# Antibody mutations against a Bacillaceae YcaO domain-containing protein

Target sequence: MKIRSIRKCVELEVFDIHIKRGFTIIIEVFNRSNDYVGFAMTTYQKYECFTGVGYHKNQKECALAAYNDLLSQISRDCTLK

Starting antibody Fv, numbered sequentially along each chain: VH: QVQLVQSGAEVKKPGSSVKVSCKVSGGSDGFHADNWVRQAPGQGLEWMGRIIPFDGNTNYAQKFQGRVTITADESTSTAYMELSSLRSEDTAVYYCARDEYEDYETIWGQGTMVTVSS VL: DIQMTQSPSSLSASVGDRVTITCQASQDISSFLNWYQHKPGKAPNLLISDATYLETGVPSRFSGSGSGTHFTFTISSLQPEDIATYYCQHDEFLRSWTFGQGTKLEIK

Co-folded model of the target and the binder:
Amino acid sequence: MKIRSIRKCVELEVFDIHIKRGFTIIIEVFNRSNDYVGFAMTTYQKYECFTGVGYHKNQKECALAAYNDLLSQISRDCTLK
Amino acid sequence: QVQLVQSGAEVKKPGSSVKVSCKVSGGSDGFHADNWVRQAPGQGLEWMGRIIPFDGNTNYAQKFQGRVTITADESTSTAYMELSSLRSEDTAVYYCARDEYEDYETIWGQGTMVTVSS
Amino acid sequence: DIQMTQSPSSLSASVGDRVTITCQASQDISSFLNWYQHKPGKAPNLLISDATYLETGVPSRFSGSGSGTHFTFTISSLQPEDIATYYCQHDEFLRSWTFGQGTKLEIK
């Protein structure tokens, strides 16, 4: 199999938020042509199935949107009781 | 500086309900959770439940499921805990406690004595 | 649901003694365990977070250790003002809190 190309139209900024030892929230913010998209995830194995998603024209606000979406998902999911 | 100020002591009859308030001053705009904990005389600390005011999501301890209701009013920065069908065993000091996740800080209210007696 | 079991339930010691309290979790909670001091008429006071982190302003005679399911809280040299009930507490981030049953510490 031959990889033909990887389209690089995104500048990436990574934010690390240390909650506790062994529990970090990592937020990847991709620069798109007209805005940003952010993905928040955690290093804590119990919650590694969650991904927060955020969209904003401002990079920091995009990170915050993804972060809040991640925290809302963690707080609502009763299946990990 | 964040402060939690609770409503005053209450005396209630069995079978009634109590609603304790917890007003937050100096709080951040960050993501947070408002927890409720009680201690009956001679007993240990007991978590009752919490609310995430951002979206109104609640989680209650199994022991209180069906009797406790936790709410929040973001416009007044106030959380509420209502306990129904009161019994003498519900006589306790009730605390609110806020987790502010941006600052890794837990802040406690001063406590509210609720006495249930016939 | 996670259970937290403290040992002992009560403890009597002399000023200057080394005091040890243990806490067992019913499942692996990593290092997500706090130690609280609770005195009558006051709100609970967080002494140690994340199993080992001594909170700001807490005297250095207090310490914590452990991870997973077994945790230890130590007062290296007991002082008269340390009379209180001590609780381990698991904070399951954004979901729930679980307290141990408490250890009542008295001075002989």
């Amino acid at each position: 199999m031959k990889i033909r190309s990887i389209r690089k139209c995104v500048e990436l900024e990574v934010f690390d938020i240390h909650i506790k030892r062994g529990f970090t929230i990592i937020i990847e913010v991709f620069n798109r042509s007209n805005d940003y998209v952010g993905f928040a995830m955690t290093t804590y194995q119990k919650y590694e199935c969650f991904t927060g998603v955020g969209y904003h024209k401002n990079q920091k606000e995009c990170a915050l949107a993804a972060y809040n979406d991640l925290l809302s998902q963690i707080s609502r999911d009763c299946t990990l009781k | 500086q964040v402060q939690l100020v609770q409503s005053g002591a209450e005396v209630k009859k069995p079978g009634s309900s109590v609603k304790v308030s917890c007003k937050v001053s100096g709080g951040s705009d960050g993501f947070h959770a408002d927890n409720w904990v009680r201690q009956a005389p001679g007993q240990g600390l007991e978590w009752m439940g919490r609310i995430i005011p951002f979206d109104g999501n609640t989680n209650y301890a199994q022991k209180f499921q069906g009797r406790v209701t936790i709410t929040a009013d973001e416009s007044t920065s106030t959380a509420y805990m209502e306990l129904s069908s009161l019994r003498s065993e519900d006589t306790a000091v009730y605390y609110c406690a806020r987790d502010e996740y941006e600052d890794y800080e837990t802040i406690w209210g001063q406590g509210t004595m609720v006495t249930v007696s016939s | 649901d996670i259970q937290m079991t403290q040992s002992p339930s009560s403890l009597s010691a002399s000023v200057g003694d080394r005091v040890t309290i243990t806490c067992q979790a019913s499942q692996d909670i990593s290092s997500f365990l706090n130690w609280y001091q609770h005195k009558p008429g006051k709100a609970p006071n967080l002494l140690i977070s994340d199993a080992t982190y001594l909170e700001t302003g807490v005297p250095s005679r207090f310490s914590g250790s452990g991870s997973g399911t077994h945790f230890t809280f130590t007062i290296s040299s007991l002082q008269p003002e340390d009379i209180a009930t001590y609780y381990c507490q698991h904070d399951e981030f954004l979901r729930s809190w679980t307290f141990g049953q408490g250890t009542k510490l008295e001075i002989k």

All structures here are computed, and every statement about binding is a prediction from a modeled interface rather than a measurement.

## Trial 1: heavy-chain asparagine 57 to threonine

Heavy-chain Asn57, in CDR-H2, only grazed target Ser75 and Arg76. The threonine variant scored below the starting design, which remained the parent. It could not be placed reliably on the target, so the cause was unclear.

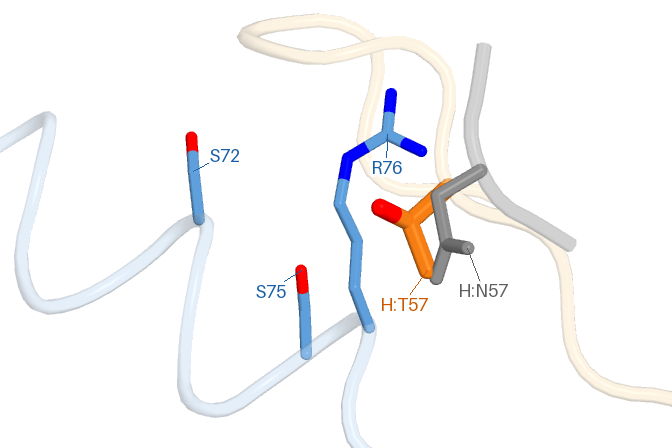
Heavy-chain asparagine 57 to threonine, overlaid on the parent's pose near target Ser75 and Arg76, with the old side chain gray, the new one orange and target residues blue. Here and below, any dashes link polar atoms that lie close in one sampled model; the text follows the consensus of the predictions, so the two can differ.

## Trial 2: light-chain phenylalanine 93 to aspartate

Light-chain Phe93, in CDR-L3, lay against target Ile19, Phe23, Tyr47, Leu71 and Ile74. With aspartate, predicted binding was weaker. No dependable pose emerged, but burying a charge among these largely nonpolar side chains was probably costly.

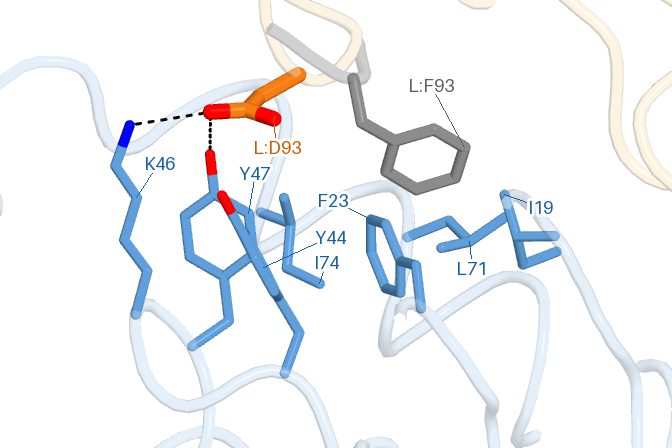
Light-chain phenylalanine 93 to aspartate, with target Ile19, Phe23, Tyr47, Leu71 and Ile74.

## Trial 3: heavy-chain phenylalanine 31 to valine

In CDR-H1, heavy-chain Phe31 rested on Leu71 of the target's helix. Valine came out behind in the prediction. Its pose was uncertain, though the short side chain may have failed to reach the helix.

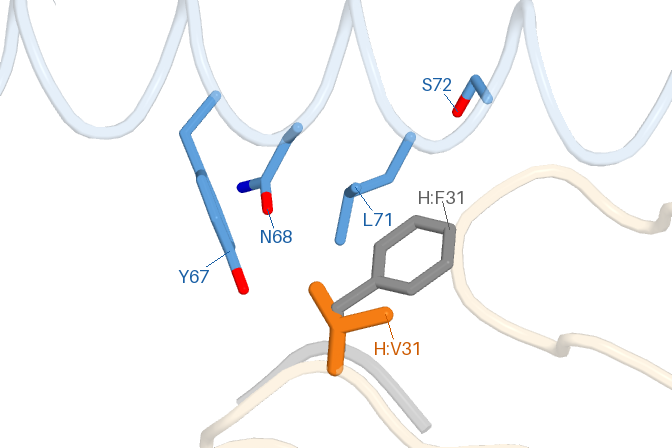
Heavy-chain phenylalanine 31 to valine, overlaid on the parent's pose near target Tyr67 and Leu71.

## Trial 4: heavy-chain phenylalanine 31 to aspartate

The same ring on target Leu71 was next replaced by aspartate. This variant also scored below the parent. Again the model settled on no clear pose; a short, charged side chain was presumably a poor partner for leucine.

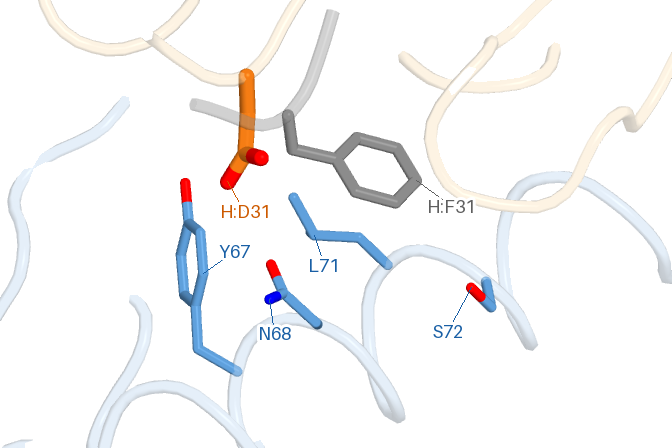
Heavy-chain phenylalanine 31 to aspartate, overlaid on the parent's pose near target Tyr67 and Leu71.

## Trial 5: light-chain phenylalanine 93 to valine and serine 96 to phenylalanine

Two CDR-L3 mutations came together, at light-chain Phe93 in its hydrophobic patch and Ser96, which had no consistent target contact. The pair came out ahead in the prediction, and this design became the parent.

Light-chain Val93 packed against target Lys20 and Phe23, and its backbone hydrogen-bonded to target Tyr47, while Phe96 found no lasting contact. Heavy-chain Glu102 gained a hydrogen bond to target Tyr67. The loop may have settled more favorably, but neither mutation could be credited alone.

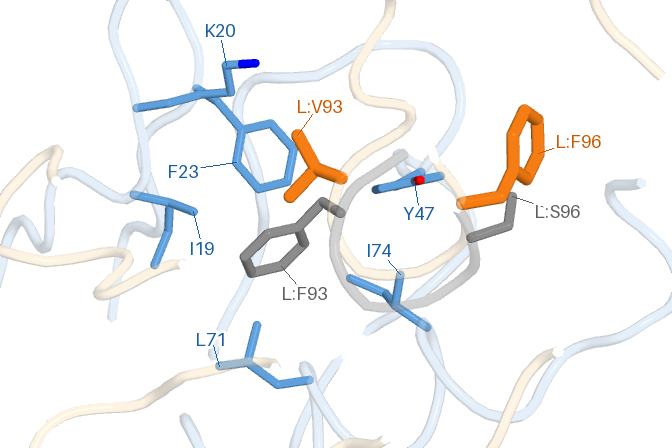
Light-chain phenylalanine 93 to valine and serine 96 to phenylalanine, with target Lys20, Phe23 and Tyr47.

## Trial 6: heavy-chain tyrosine 101 to glutamine

Heavy-chain Tyr101, in CDR-H3, leaned on target Ile19. Glutamine left predicted binding about the same, and the parent was kept. It touched target Leu71 instead, while heavy-chain Glu102 lost its bond to target Tyr67. The ring seemed dispensable here, perhaps because one contact replaced another.

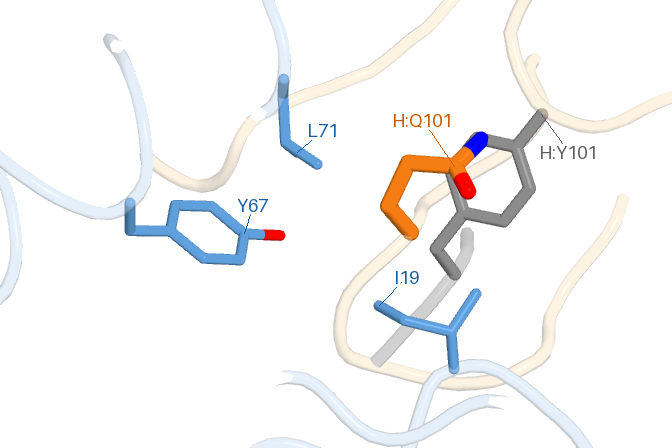
Heavy-chain tyrosine 101 to glutamine, with target Ile19, Tyr67 and Leu71.

## Trial 7: light-chain valine 93 to isoleucine

Light-chain Val93 touched target Lys20 and Phe23 and bonded to Tyr47 through its backbone. Isoleucine scored level with the parent, so valine stayed. Those contacts all survived, although heavy-chain Phe31 slipped off target Tyr67. The site apparently accepted either branched hydrophobic residue.

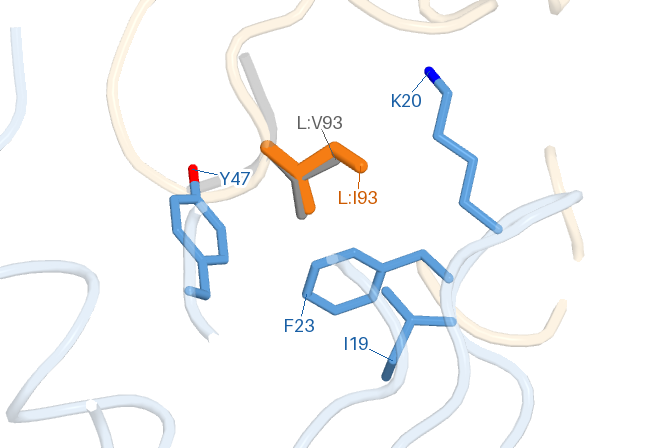
Light-chain valine 93 to isoleucine, with target Lys20, Phe23 and Tyr47.

## Trial 8: heavy-chain phenylalanine 31 to leucine

In this parent, heavy-chain Phe31 contacted both Tyr67 and Leu71 of the target. Predicted binding was stronger with leucine, which was carried forward.

Heavy-chain Leu31 retained only the contact with target Leu71. Light-chain Glu92 gained packing on target Tyr47, while heavy-chain Asp55 lost a backbone hydrogen bond to target Arg76 and light-chain Leu94 left target Ser75. These exchanges did not clearly explain the gain. Leucine may have offered the nonpolar reach that valine and aspartate lacked, with less bulk than phenylalanine.

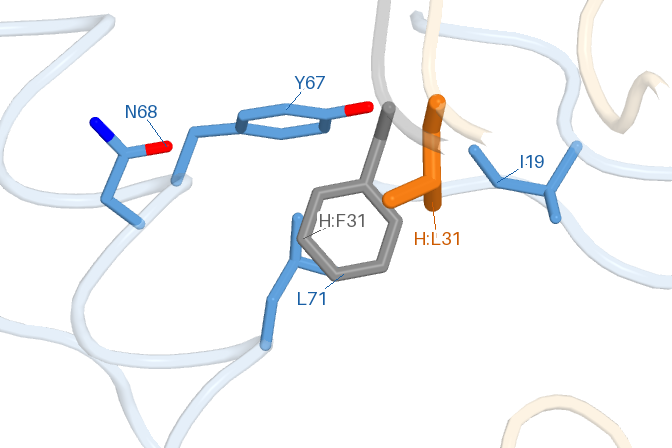
Heavy-chain phenylalanine 31 to leucine, with target Tyr67 and Leu71.

## Trial 9: light-chain serine 31 to lysine

Light-chain Ser31, in CDR-L1, had no regular contact with the target. The lysine variant scored far below the parent. Lysine found no partner either, yet heavy-chain Asp55 lost its salt bridge to target Arg76 and light-chain Phe32 left target Gly22. Repulsion from nearby target Arg21 was one possible cause.

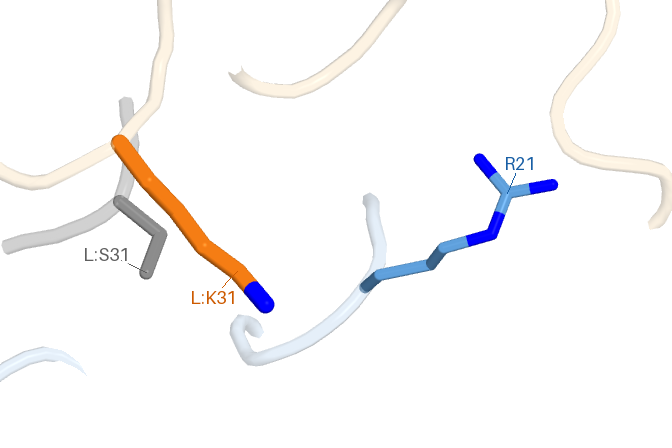
Light-chain serine 31 to lysine, with target Arg21.

## Trial 10: heavy-chain asparagine 59 to valine

Heavy-chain Asn59, in CDR-H2, just brushed target Cys78 and Lys81. Valine scored above the parent and was adopted.

It packed on target Ser75, and the heavy chain's contacts shifted. Its Leu31 moved from target Leu71 to Ile17 and Tyr67, and its Ile52 took over Leu71. Heavy-chain Phe54 left target Asn68, and the salt bridge from heavy-chain Asp55 to target Arg76 disappeared. Better nonpolar packing along the helix probably outweighed these losses.

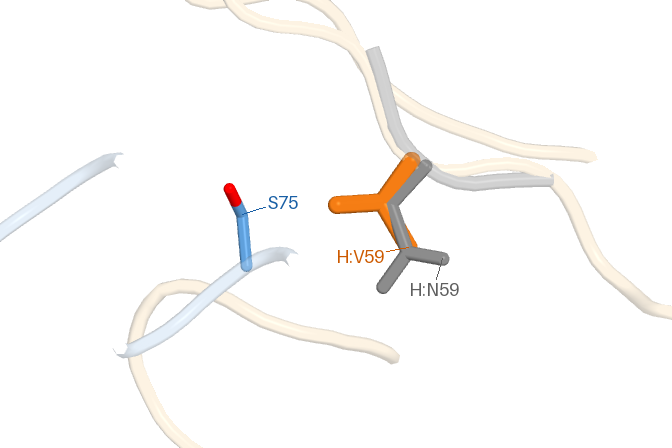
Heavy-chain asparagine 59 to valine, with the old binder overlaid on the new pose beside target Ser75.

## Trial 11: heavy-chain aspartate 55 to asparagine

Heavy-chain Asp55 now only skimmed target Tyr67, Asn68 and Leu71. Asparagine made no real difference to predicted binding and was not kept. It packed against and hydrogen-bonded to target Asn68, while light-chain Leu94 lost target Ile19. With the salt bridge already gone, the charge seemed to matter little.

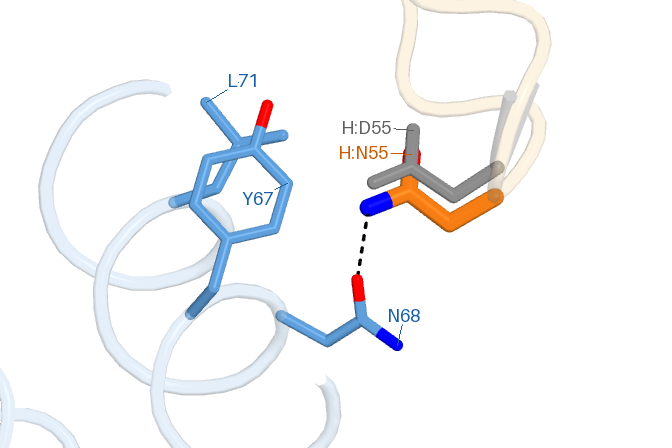
Heavy-chain aspartate 55 to asparagine, with target Tyr67, Asn68 and Leu71.

## Trial 12: heavy-chain phenylalanine 54 to arginine

The CDR-H2 ring of heavy-chain Phe54 covered target Leu64 and Tyr67. Arginine came out behind in the prediction.

It hydrogen-bonded to target Asn68. Heavy-chain Leu31 returned from target Ile17 and Tyr67 to Leu71, which heavy-chain Ile52 no longer touched. New contacts from heavy-chain Asn57 to target Arg76 and heavy-chain Glu102 to target Tyr67 apparently could not repay the lost hydrophobic packing.

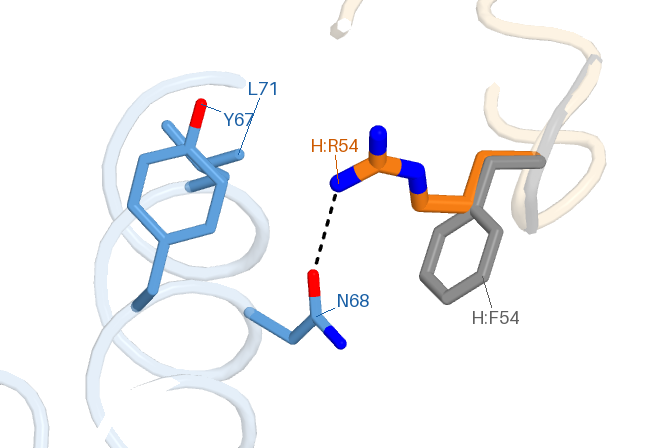
Heavy-chain phenylalanine 54 to arginine, with the old binder overlaid on the new pose near target Tyr67, Asn68 and Leu71.

## Trial 13: heavy-chain asparagine 57 to threonine

By now heavy-chain Asn57 packed on target Leu71 and hydrogen-bonded to Ser75. Predicted binding was much weaker with threonine.

The new residue touched target Ser75 without the bond. Heavy-chain Phe54 regained target Asn68, but heavy-chain Leu31 lost target Ile17, and heavy-chain Glu102 lost its hydrogen bonds to the backbone of target His18. Threonine had fallen behind in both settings, suggesting that its shorter, branched shape could not stand in for the amide.

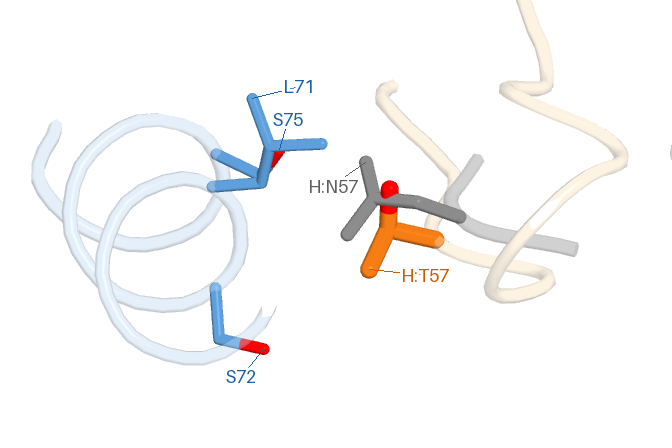
Heavy-chain asparagine 57 to threonine, with target Leu71, Ser72 and Ser75.

## Trial 14: heavy-chain tyrosine 101 to lysine

Heavy-chain Tyr101 still rested on target Ile19. Lysine fell far behind in the prediction, with no trustworthy pose. Since neutral glutamine had been tolerated in an earlier parent, the positive charge beside a hydrophobic residue was a likelier problem than losing the ring.

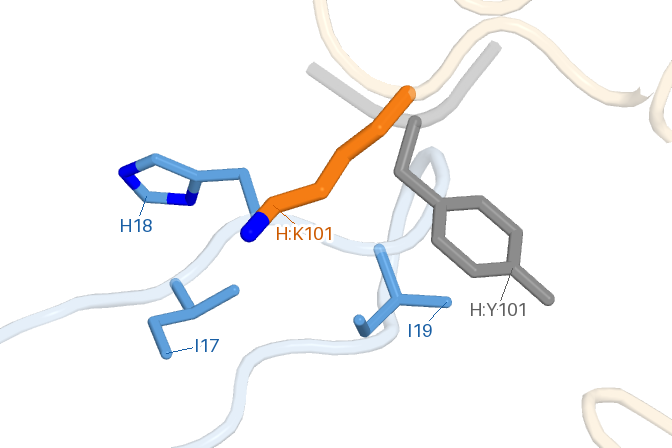
Heavy-chain tyrosine 101 to lysine, with target Ile17, His18 and Ile19.

## Trial 15: light-chain phenylalanine 32 to valine

Light-chain Phe32, in CDR-L1, nestled against target Lys20, Gly22, Phe23 and Tyr44. The valine variant scored far below the parent.

Valine hardly reached target Tyr44. The light chain also lost Gln27's hydrogen bond to target Lys46, Asp50's salt bridge to target Lys20 and Leu94's packing on target Ile19. The large ring probably filled this site and steadied the surrounding contacts.

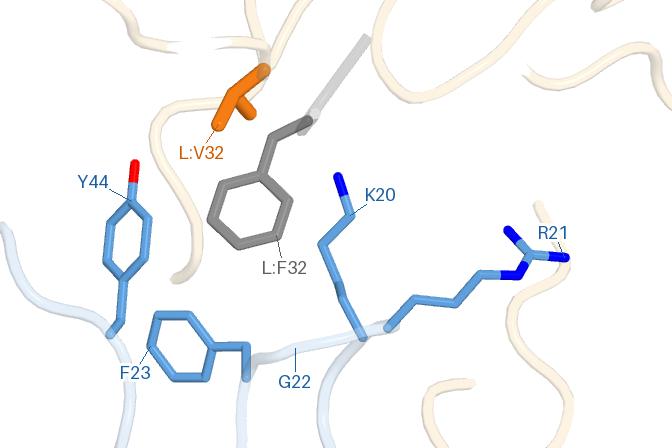
Light-chain phenylalanine 32 to valine, with target Lys20, Gly22, Phe23 and Tyr44.

## Trial 16: light-chain serine 31 to lysine

Light-chain Ser31 still lacked a stable target contact. With lysine, predicted binding was again weaker. Lysine engaged nothing, while heavy-chain Leu31 lost target Ile17 and light-chain Glu92 lost its packing on target Tyr47. Direct contacts did not explain the drop, though added positive charge may have been unfavorable.

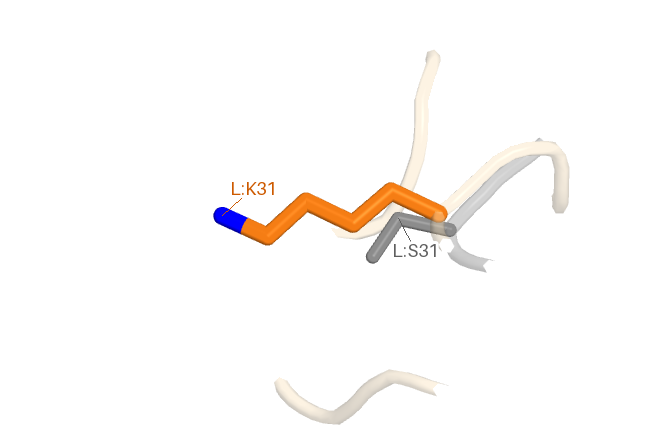
Light-chain serine 31 to lysine, with no target residue close enough to be drawn.

## The final design

The best design came from trial 10. It carried heavy-chain Leu31 and Val59 with light-chain Val93 and Phe96. Its predicted binding was far stronger than the starting design's, and its modeled interface was moderately confident.

Final sequences: VH: QVQLVQSGAEVKKPGSSVKVSCKVSGGSDGLHADNWVRQAPGQGLEWMGRIIPFDGNTVYAQKFQGRVTITADESTSTAYMELSSLRSEDTAVYYCARDEYEDYETIWGQGTMVTVSS VL: DIQMTQSPSSLSASVGDRVTITCQASQDISSFLNWYQHKPGKAPNLLISDATYLETGVPSRFSGSGSGTHFTFTISSLQPEDIATYYCQHDEVLRFWTFGQGTKLEIK

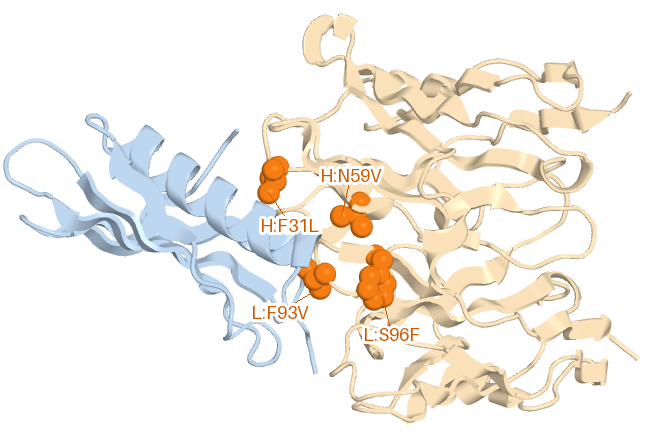
The final complex, with the target pale blue, the binder pale orange and the mutated side chains as orange spheres.

## What the predictions favored against this target

Along the target's helix, the predictions favored mostly nonpolar heavy-chain residues: Leu31 against Tyr67 and neighboring Ile17, Ile52 on Leu71, Phe54 over Leu64 and Tyr67, and Val59 on Ser75. Heavy-chain Asn57 added a hydrogen bond to target Ser75.

Around target Ile19 and Phe23, they favored the ring of light-chain Phe32 and a branched hydrophobic residue at light-chain 93, beside Leu94. Heavy-chain Tyr101 and Tyr104 also covered target Ile19, and heavy-chain Glu102 bonded to the backbone of target His18.

The target's basic residues met light-chain acids: Asp50 paired with target Lys20 and Arg21, Asp91 with Lys20, and Glu92 with Lys46. These positions were never mutated, so their individual value remained untested.

The predictions argued against positive charge at light-chain 31 or heavy-chain 54 and 101, aspartate at light-chain 93 or heavy-chain 31, and threonine at heavy-chain 57. They also disfavored shrinking heavy-chain 31 or light-chain 32 to valine, where a larger hydrophobic side chain seemed necessary to reach the target.